The target was a bacterial protein of the GPW/gp25 family, which takes its name from phage baseplate components. The site on it comprised a short loop, a helix and a neighboring stretch of strand, with hydrophobic side chains lying close to positively charged ones.

Target sequence: MYSLVERDTVKSILQNIRLILTTVQGSDIHRPDFGSRLYLFIDKPLNAITIGRIKVEIKDAILKWEQRVEIEDIALKKDYINAKLNIQMKLRIKETEEVINTQLWL

Starting design, a 79-residue minibinder: MTEEQRLILLTAFQGLYEFGNDDEDELEFEEEDIEAEETVEFFGEFLNYLKKRGADKKLLKRFEKIYKKMKKQAERKKQ

Folding the sequences together gives this model.
């Protein structure tokens, strides 16, 4: 019973984070600052400078729009063959201190 | 180096120090419009600032390692 309720909350958080990171900031006319600026980095090689910038962008966007979590870690990997970016995140839910791992492909 | 370039580097350094990356030993420290030597010099200034502010010793040790690698990479590109 409790685990089903917790999974609904975890699912809500992960869905919201996906929305935040995949929404181009400025594209929602009702919330022009909602989303992220990750689109600025999609075509850049994944060097140390770009990695650091992406991590800050992810942190800022999530903490602004998903306040139920803290971010423990962010790891990035690039599939150069398919031109895709993998974002791996380790999150802590503030209320329960549960740690969840998730990933997103851009 | 312009103020925009300084902001880019500061943002990157913040992201790197806040979230660890086990692959940092294999990373290149180059930016399209910023020379490697300028990046190394600015990182050294950033590191000195952190030392003056009394930053955590574990963090400083990690950044010293990064600084060392940046200098090695910059030396390779001169050859």
């Amino acid at each position: 019973m409790y685990s089903l309720v917790e999974r609904d909350t975890v699912k809500s958080i992960l869905q919201n984070i996906r929305l935040i990171l995949t929404t181009v900031q400025g594209s929602d006319i009702h919330r022009p600052d909602f989303g992220s600026r990750l689109y600025l980095f999609i075509d850049k090689p994944l060097n140390a400078i770009t990695i650091g910038r992406i991590k800050v962008e992810i942190k800022d966007a999530i903490l602004k729009w998903e306040q139920r979590v803290e971010i423990e870690d962010i790891a990035l990997k690039k599939d150069y063959i398919n031109a895709k970016l993998n974002i791996q995140m380790k999150l802590r839910i503030k209320e329960t201190e549960e740690v969840i791992n998730t990933q997103l492909w851009l | 180096m312009t103020e925009e370039q300084r902001l880019i580097l500061l943002t990157a350094f913040q992201g790197l120090y806040e979230f660890g990356n086990d692959d940092e030993d294999e990373l290149e420290f180059e930016e399209e419009d910023i020379e490697a030597e300028e990046t190394v010099e600015f990182f050294g200034e950033f590191l000195n600032y952190l030392k003056k502010r009394g930053a955590d010793k574990k963090l400083l040790k990690r950044f010293e390692k990064i600084y060392k690698k940046m200098k090695k990479q910059a030396e390779r590109k001169k050859q």

The binder's first helix lay against the target's helix, with L9 and A12 on target I49, L16 on target A48 and G52, and E18 in a salt bridge with target K59. The loop that followed rested F19 between the target's helix and strand, then ran past target N47, A48 and I51.

All structures and effects on binding described here were predicted by computer, and none was measured. Each round mutated the best design so far, called the parent sequence, and mutation names always refer to the binder.

In round 1, a change was made to the binder: I8F+E26Q. The predicted outcome for binding was an improvement. In the first helix, I8 had leaned on target R53, whereas the larger F8 reached target I49 as well. Loop position 26 had no lasting contact before or after. Elsewhere, binder A12 met target R53, and binder E24 settled on target I51 and paired with target K55, while binder E31 left target I49. The ring's reach may have helped, but the mutations were not tested separately. Both entered the parent sequence.

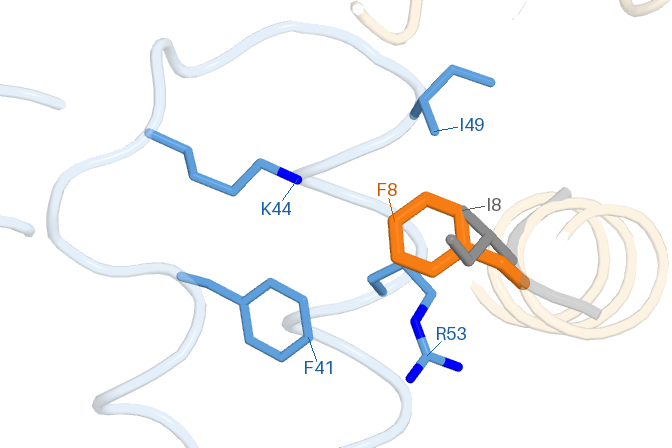
I8F near target F41, K44, I49 and R53, with the old side chain in gray, the new one in orange and target residues in blue. Here and below, any dashes link polar atoms that lie close in one sampled model; the text follows the consensus of the predictions, so the two can differ.

With F8I+E28N in round 2, the binder's predicted affinity fell sharply. The variant could not be placed reliably on the target, so there were no new contacts to read, and it was dropped. Loop residue E28 had shared a backbone-to-backbone hydrogen bond with target A48, which asparagine could in principle also make. Still, the starting design had docked with I8, so suspicion leaned toward E28N, perhaps through a change in the loop's charge or shape.

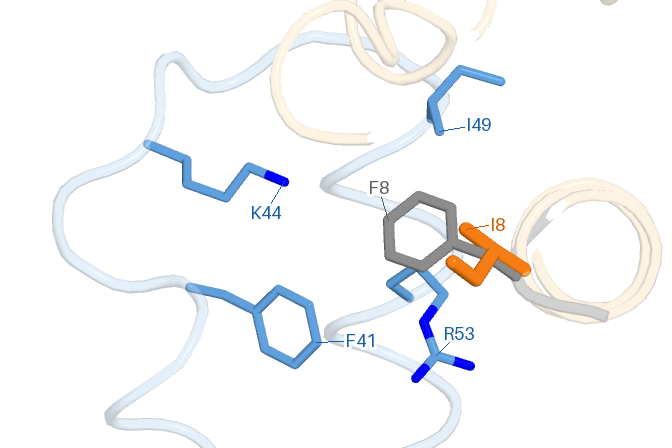
F8I overlaid on the parent's pose, near target F41, K44, I49 and R53.

What F19Y+F29M did in round 3, basically, was greatly reduce modelled binding. F19 had nestled against target K55, K59 and the strand from I71 to I74, with a backbone hydrogen bond to that K55. Farther along the loop, F29 had covered target A48. No dependable arrangement emerged for the variant. Tyrosine adds only a hydroxyl, which can be costly in a snug space, though the loss of the ring at 29 could equally have been responsible.

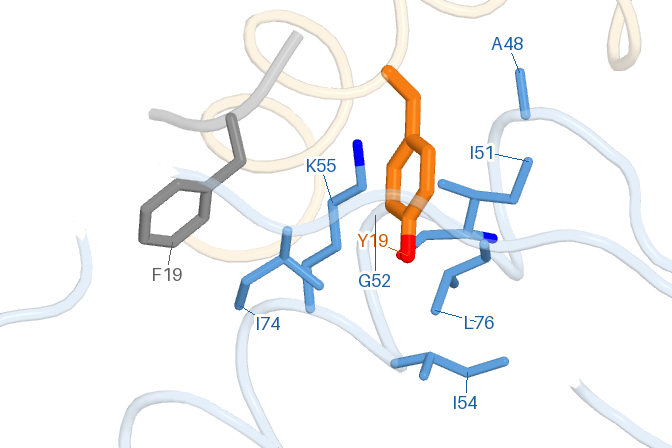
F19Y overlaid on the parent's pose, with target residues including I51, K55, I74 and L76.

In round 4, F29H+E30K rendered the binder far less sticky toward the target in the prediction, and its position became uncertain. Histidine put a more polar ring where F29 had met target A48. Lysine reversed the charge of E30, whose backbone had hydrogen-bonded to target N47. An acidic loop plausibly suited a site bearing lysine and arginine, even where it made contact through its backbone.

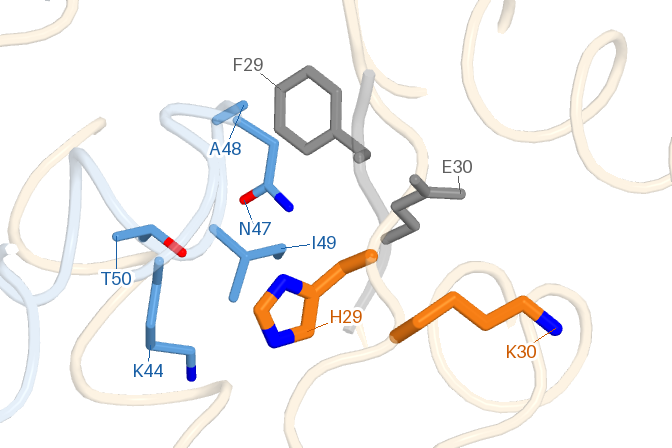
F29H+E30K overlaid on the parent's pose, near target K44, N47, A48, I49 and T50.

What G15L+E24F did to computed binding in round 5 was weaken it severely, leaving no trustworthy complex. G15, in the first helix, had just grazed target G52, K55 and V56. Glycine lets helices approach closely, so leucine may have wedged them apart. Meanwhile, phenylalanine at loop position 24 could not supply the salt bridge to target K55. Either mutation might have been enough.

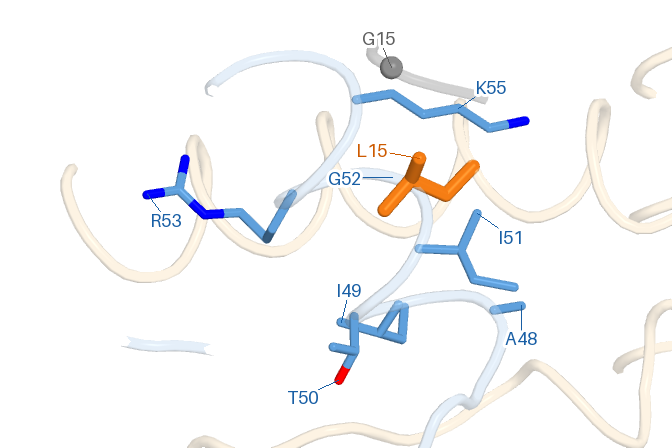
G15L overlaid on the parent's pose, with target A48 through R53 and K55.

When the binder took on F13S+E24K in round 6, its engagement with the target was predicted to be badly impaired. No clear binding position remained. F13 had only brushed target I49, though its bulk may have supported the first helix within the binder's fold. E24K offered a more direct explanation, since it turned the partner of target K55 into a like charge.

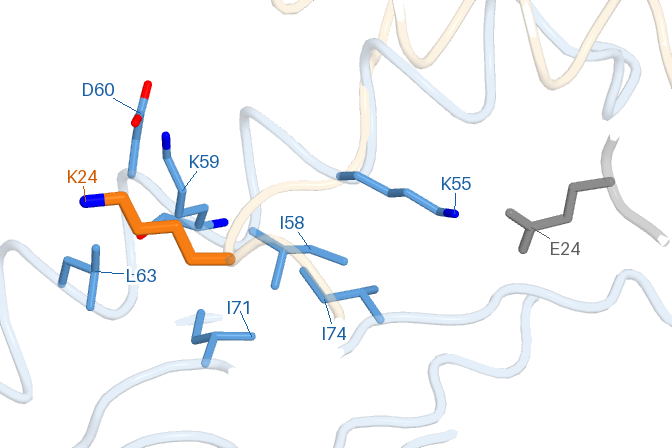
E24K overlaid on the parent's pose, with target residues including K55, K59, I71 and I74.

The change made in round 7 was E28A+E30F, and the outcome for predicted binding was a steep decline. E28 and E30 had held target A48 and N47, respectively, through the loop's backbone, and the variant found no convincing fit. Those contacts alone did not explain the loss, although removing negative charge echoed rounds 2 and 4.

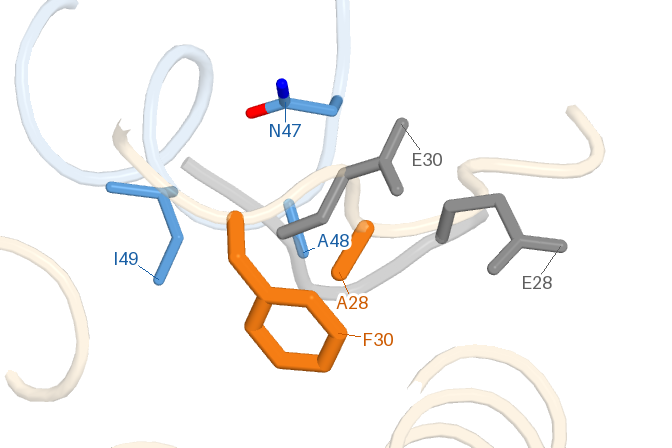
E28A+E30F beside target N47, A48 and I49.

With E24K+T39N in round 8, the expected affinity dropped a long way, and the complex could not be modelled with confidence. T39, in the second helix, had made no regular contact with the target, whereas E24 had engaged target I51 and K55. E24K had now fared poorly alongside different mutations, which strengthened the case against lysine there without isolating it.

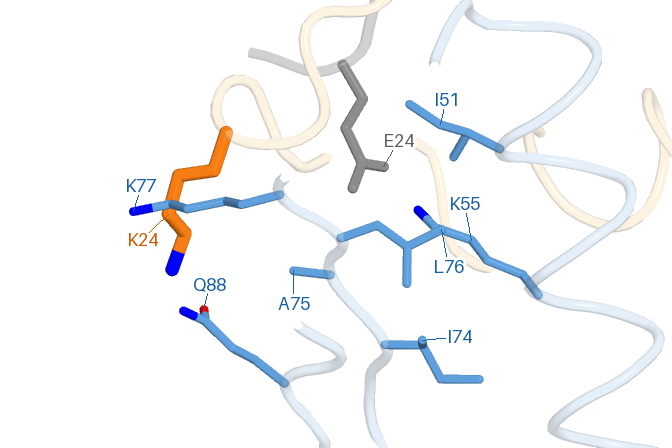
E24K overlaid on the parent's pose, with target residues including I51, K55 and I74 through K77.

In essence, what F19Q+F29Y did in round 9 was cut predicted binding drastically. Glutamine replaced the ring lying between the target's helix and strand with a flexible polar group, and tyrosine added a hydroxyl near target A48. The variant's placement was too doubtful to interpret. These were the positions altered in round 3, so their separate importance stayed unresolved.

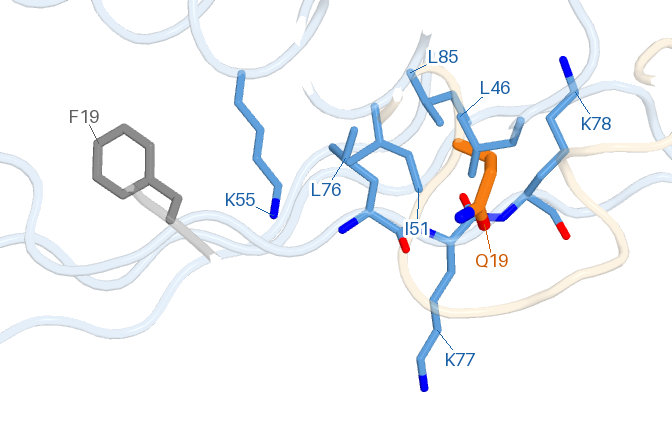
F19Q overlaid on the parent's pose, with target residues including L46, I51, K55 and L76.

In round 10, F13W+E24L left the modelled binder much less inclined to stick, with no settled position on the target. Tryptophan enlarged a residue at the fringe of target I49. Leucine could in principle have lain against target I51, but could not pair with target K55. Aromatic, basic and aliphatic replacements of E24 had all accompanied large losses, suggesting that this parent sequence relied on the carboxylate.

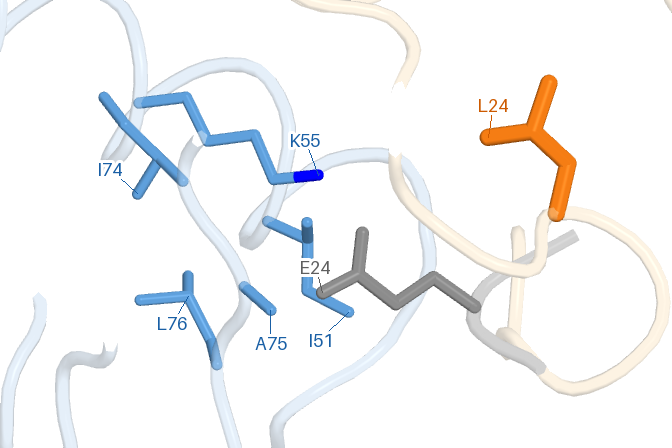
E24L overlaid on the parent's pose, near target I51, K55, I74, A75 and L76.

The effect of A12M+N21L in round 11 was to weaken computed binding greatly. Again, no reliable complex resulted. A12 had fitted its methyl group among target I49, G52 and R53, where methionine was probably too long. Loop residue N21 had made only glancing contact with target K55 and A75, but the loss of its polar side chain may also have counted. The parent sequence was still the design from round 1.

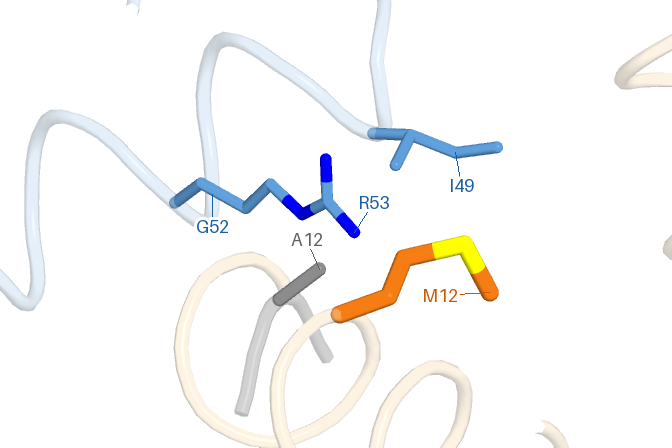
A12M beside target I49, G52 and R53.

When the binder took on D22I+L59K in round 12, its engagement was predicted to be greatly enhanced. Loop residue D22 had lacked a stable partner, but I22 lay against target A48 and I51, a hydrophobic patch well suited to a branched nonpolar side chain. Nearby, the backbone of binder N21 bonded to target K55, and binder Q26 gained a backbone hydrogen bond with target A48 and contact with target I51. In exchange, binder E18 released target K59, and binder A12 left target G52. Binder position 59, in the third helix, had no persistent contact in either form. D22I was thus the likelier cause, though not a proven one, and both mutations joined the parent sequence.

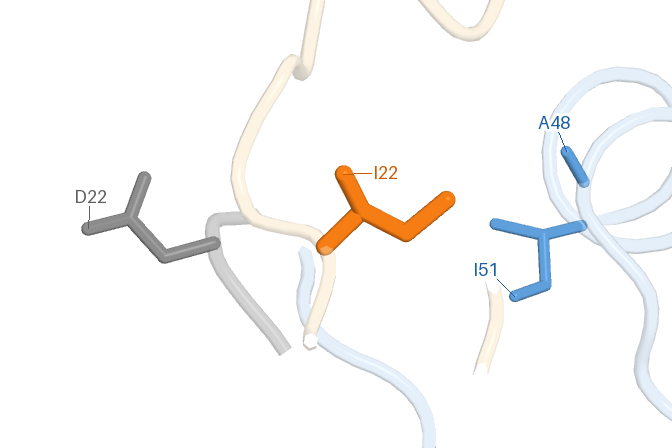
D22I beside target A48 and I51, with the earlier binder overlaid on the new pose.

Round 13 brought the change L9Y+L27F, and the predicted result was a large decline in binding. In the first helix, Y9 still touched target I49 as L9 had, while F27 lost the faint contact that loop residue L27 had made with target A48. The binder shifted. Its helix picked up contacts, including the salt bridge from E18 to target K59, but I22 came off target A48, and the backbone hydrogen bonds from F8 to target R53 and from N21 to target K55 disappeared. The bulkier rings may have displaced a well-seated loop. Neither mutation was kept.

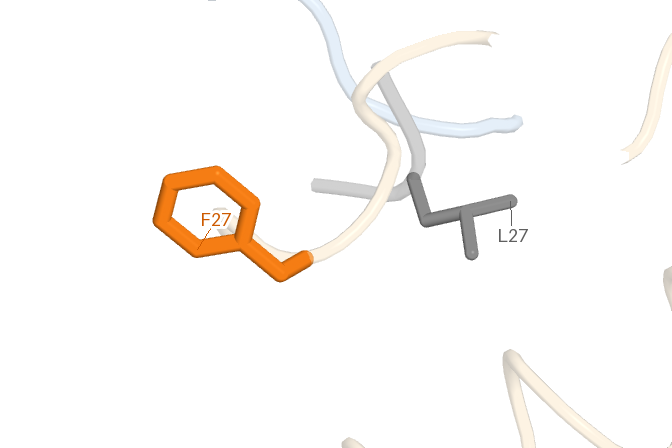
L27F with the earlier binder overlaid on the new pose and no target residue near enough to draw.

With F19L+R62K in round 14, computed affinity fell steeply, and the binder could no longer be positioned with any certainty. Leucine remained hydrophobic but lacked the broad face that F19 had presented to the target's helix and strand. R62, in the third helix, had formed a salt bridge with target D73, and lysine kept the charge with a different reach and hydrogen-bonding geometry. Preserving the chemical class at both positions was evidently not enough.

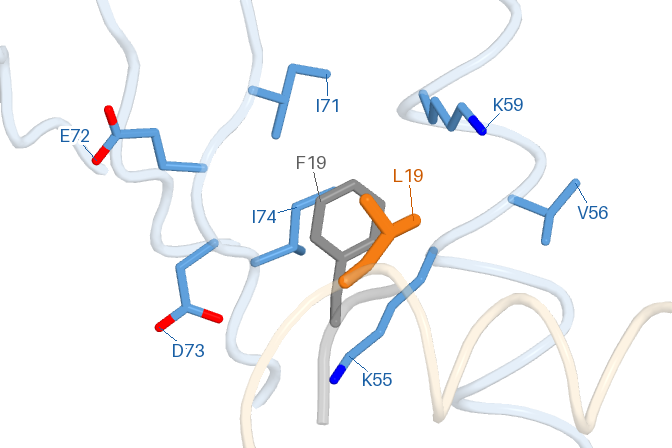
F19L among target K55, V56, K59 and I71 through I74.

Put simply, L27Y+R62M in round 15 reduced predicted binding by a wide margin. Y27 skimmed target A48 much as leucine had, while the uncharged M62 lost the salt bridge to target D73. New contacts from binder L16 to target I51 and from binder E18 to target K59 did not compensate. Together with round 14, this suggested a need for arginine at 62, although an aromatic residue at 27 had also featured in round 13. The parent sequence stood.

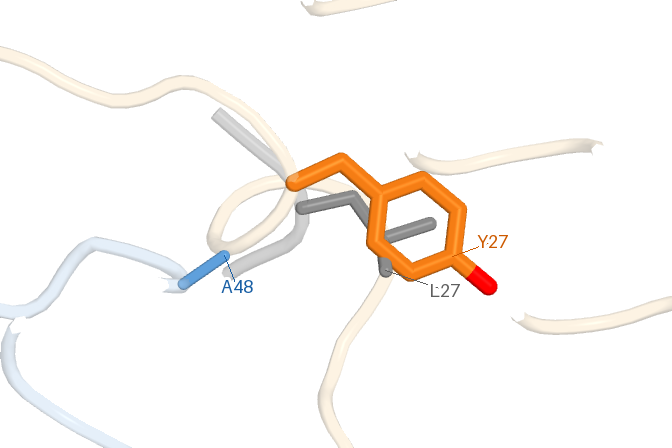
L27Y beside target A48.

What F8I+F43M did to modelled binding in round 16 was strengthen it, and both mutations were kept. I8 still rested on target R53, but gave up F8's backbone hydrogen bond to that residue and its contact with target I49. Binder A12 left target R53, while binder E18 regained its packing and salt bridge with target K59. Position 43, in the second helix, held no target residue before or after. The contacts did not clearly explain the gain, which might have arisen within the binder's fold. Isoleucine was evidently acceptable at 8, adding to the suspicion of E28N in round 2.

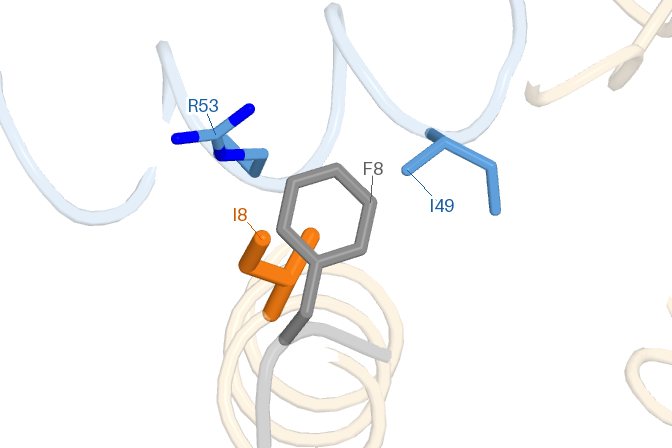
F8I beside target I49 and R53.

The design from round 16 was the best overall, with far better predicted binding than the start. Position 8 had returned to isoleucine, so the net change was D22I+E26Q+F43M+L59K.

Final sequence: MTEEQRLILLTAFQGLYEFGNIDEDQLEFEEEDIEAEETVEFMGEFLNYLKKRGADKKKLKRFEKIYKKMKKQAERKKQ

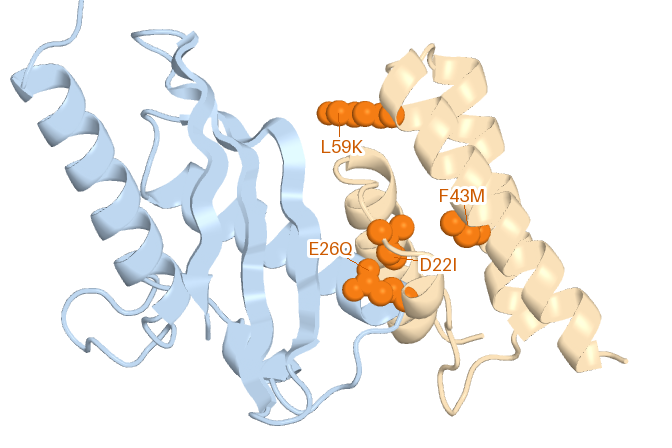
The whole final complex, with the target in pale blue, the binder in pale orange and side chains that differ from the start as orange spheres.

Because every round paired its mutations, the preferences of single positions remained inferences. The predictions favored a first helix fitted closely to target A48, I49, G52, R53 and V56, with isoleucine or phenylalanine at 8, leucines at 9 and 16, and small residues at 12 and 15. In the binder's loop, they favored phenylalanine at 19 between the target's helix and strand, a branched hydrophobic residue at 22 against target A48 and I51, and phenylalanine at 29. Backbone hydrogen bonds from binder N21, Q26, E28 and E30 fastened that loop. Complementary charges completed the interface, pairing binder E18 with target K59, binder D23 with target K77, and binder R62 with target D73, though the E18 bridge alone did not distinguish better designs from worse.

The predictions disfavored variants that replaced F19, F29 or R62, added bulk at 12 or 15, or put aromatic rings at 9 or 27. They also favored keeping the acidic side chains at binder positions 24, 28 and 30, even though E24 had no steady contact in the final complex.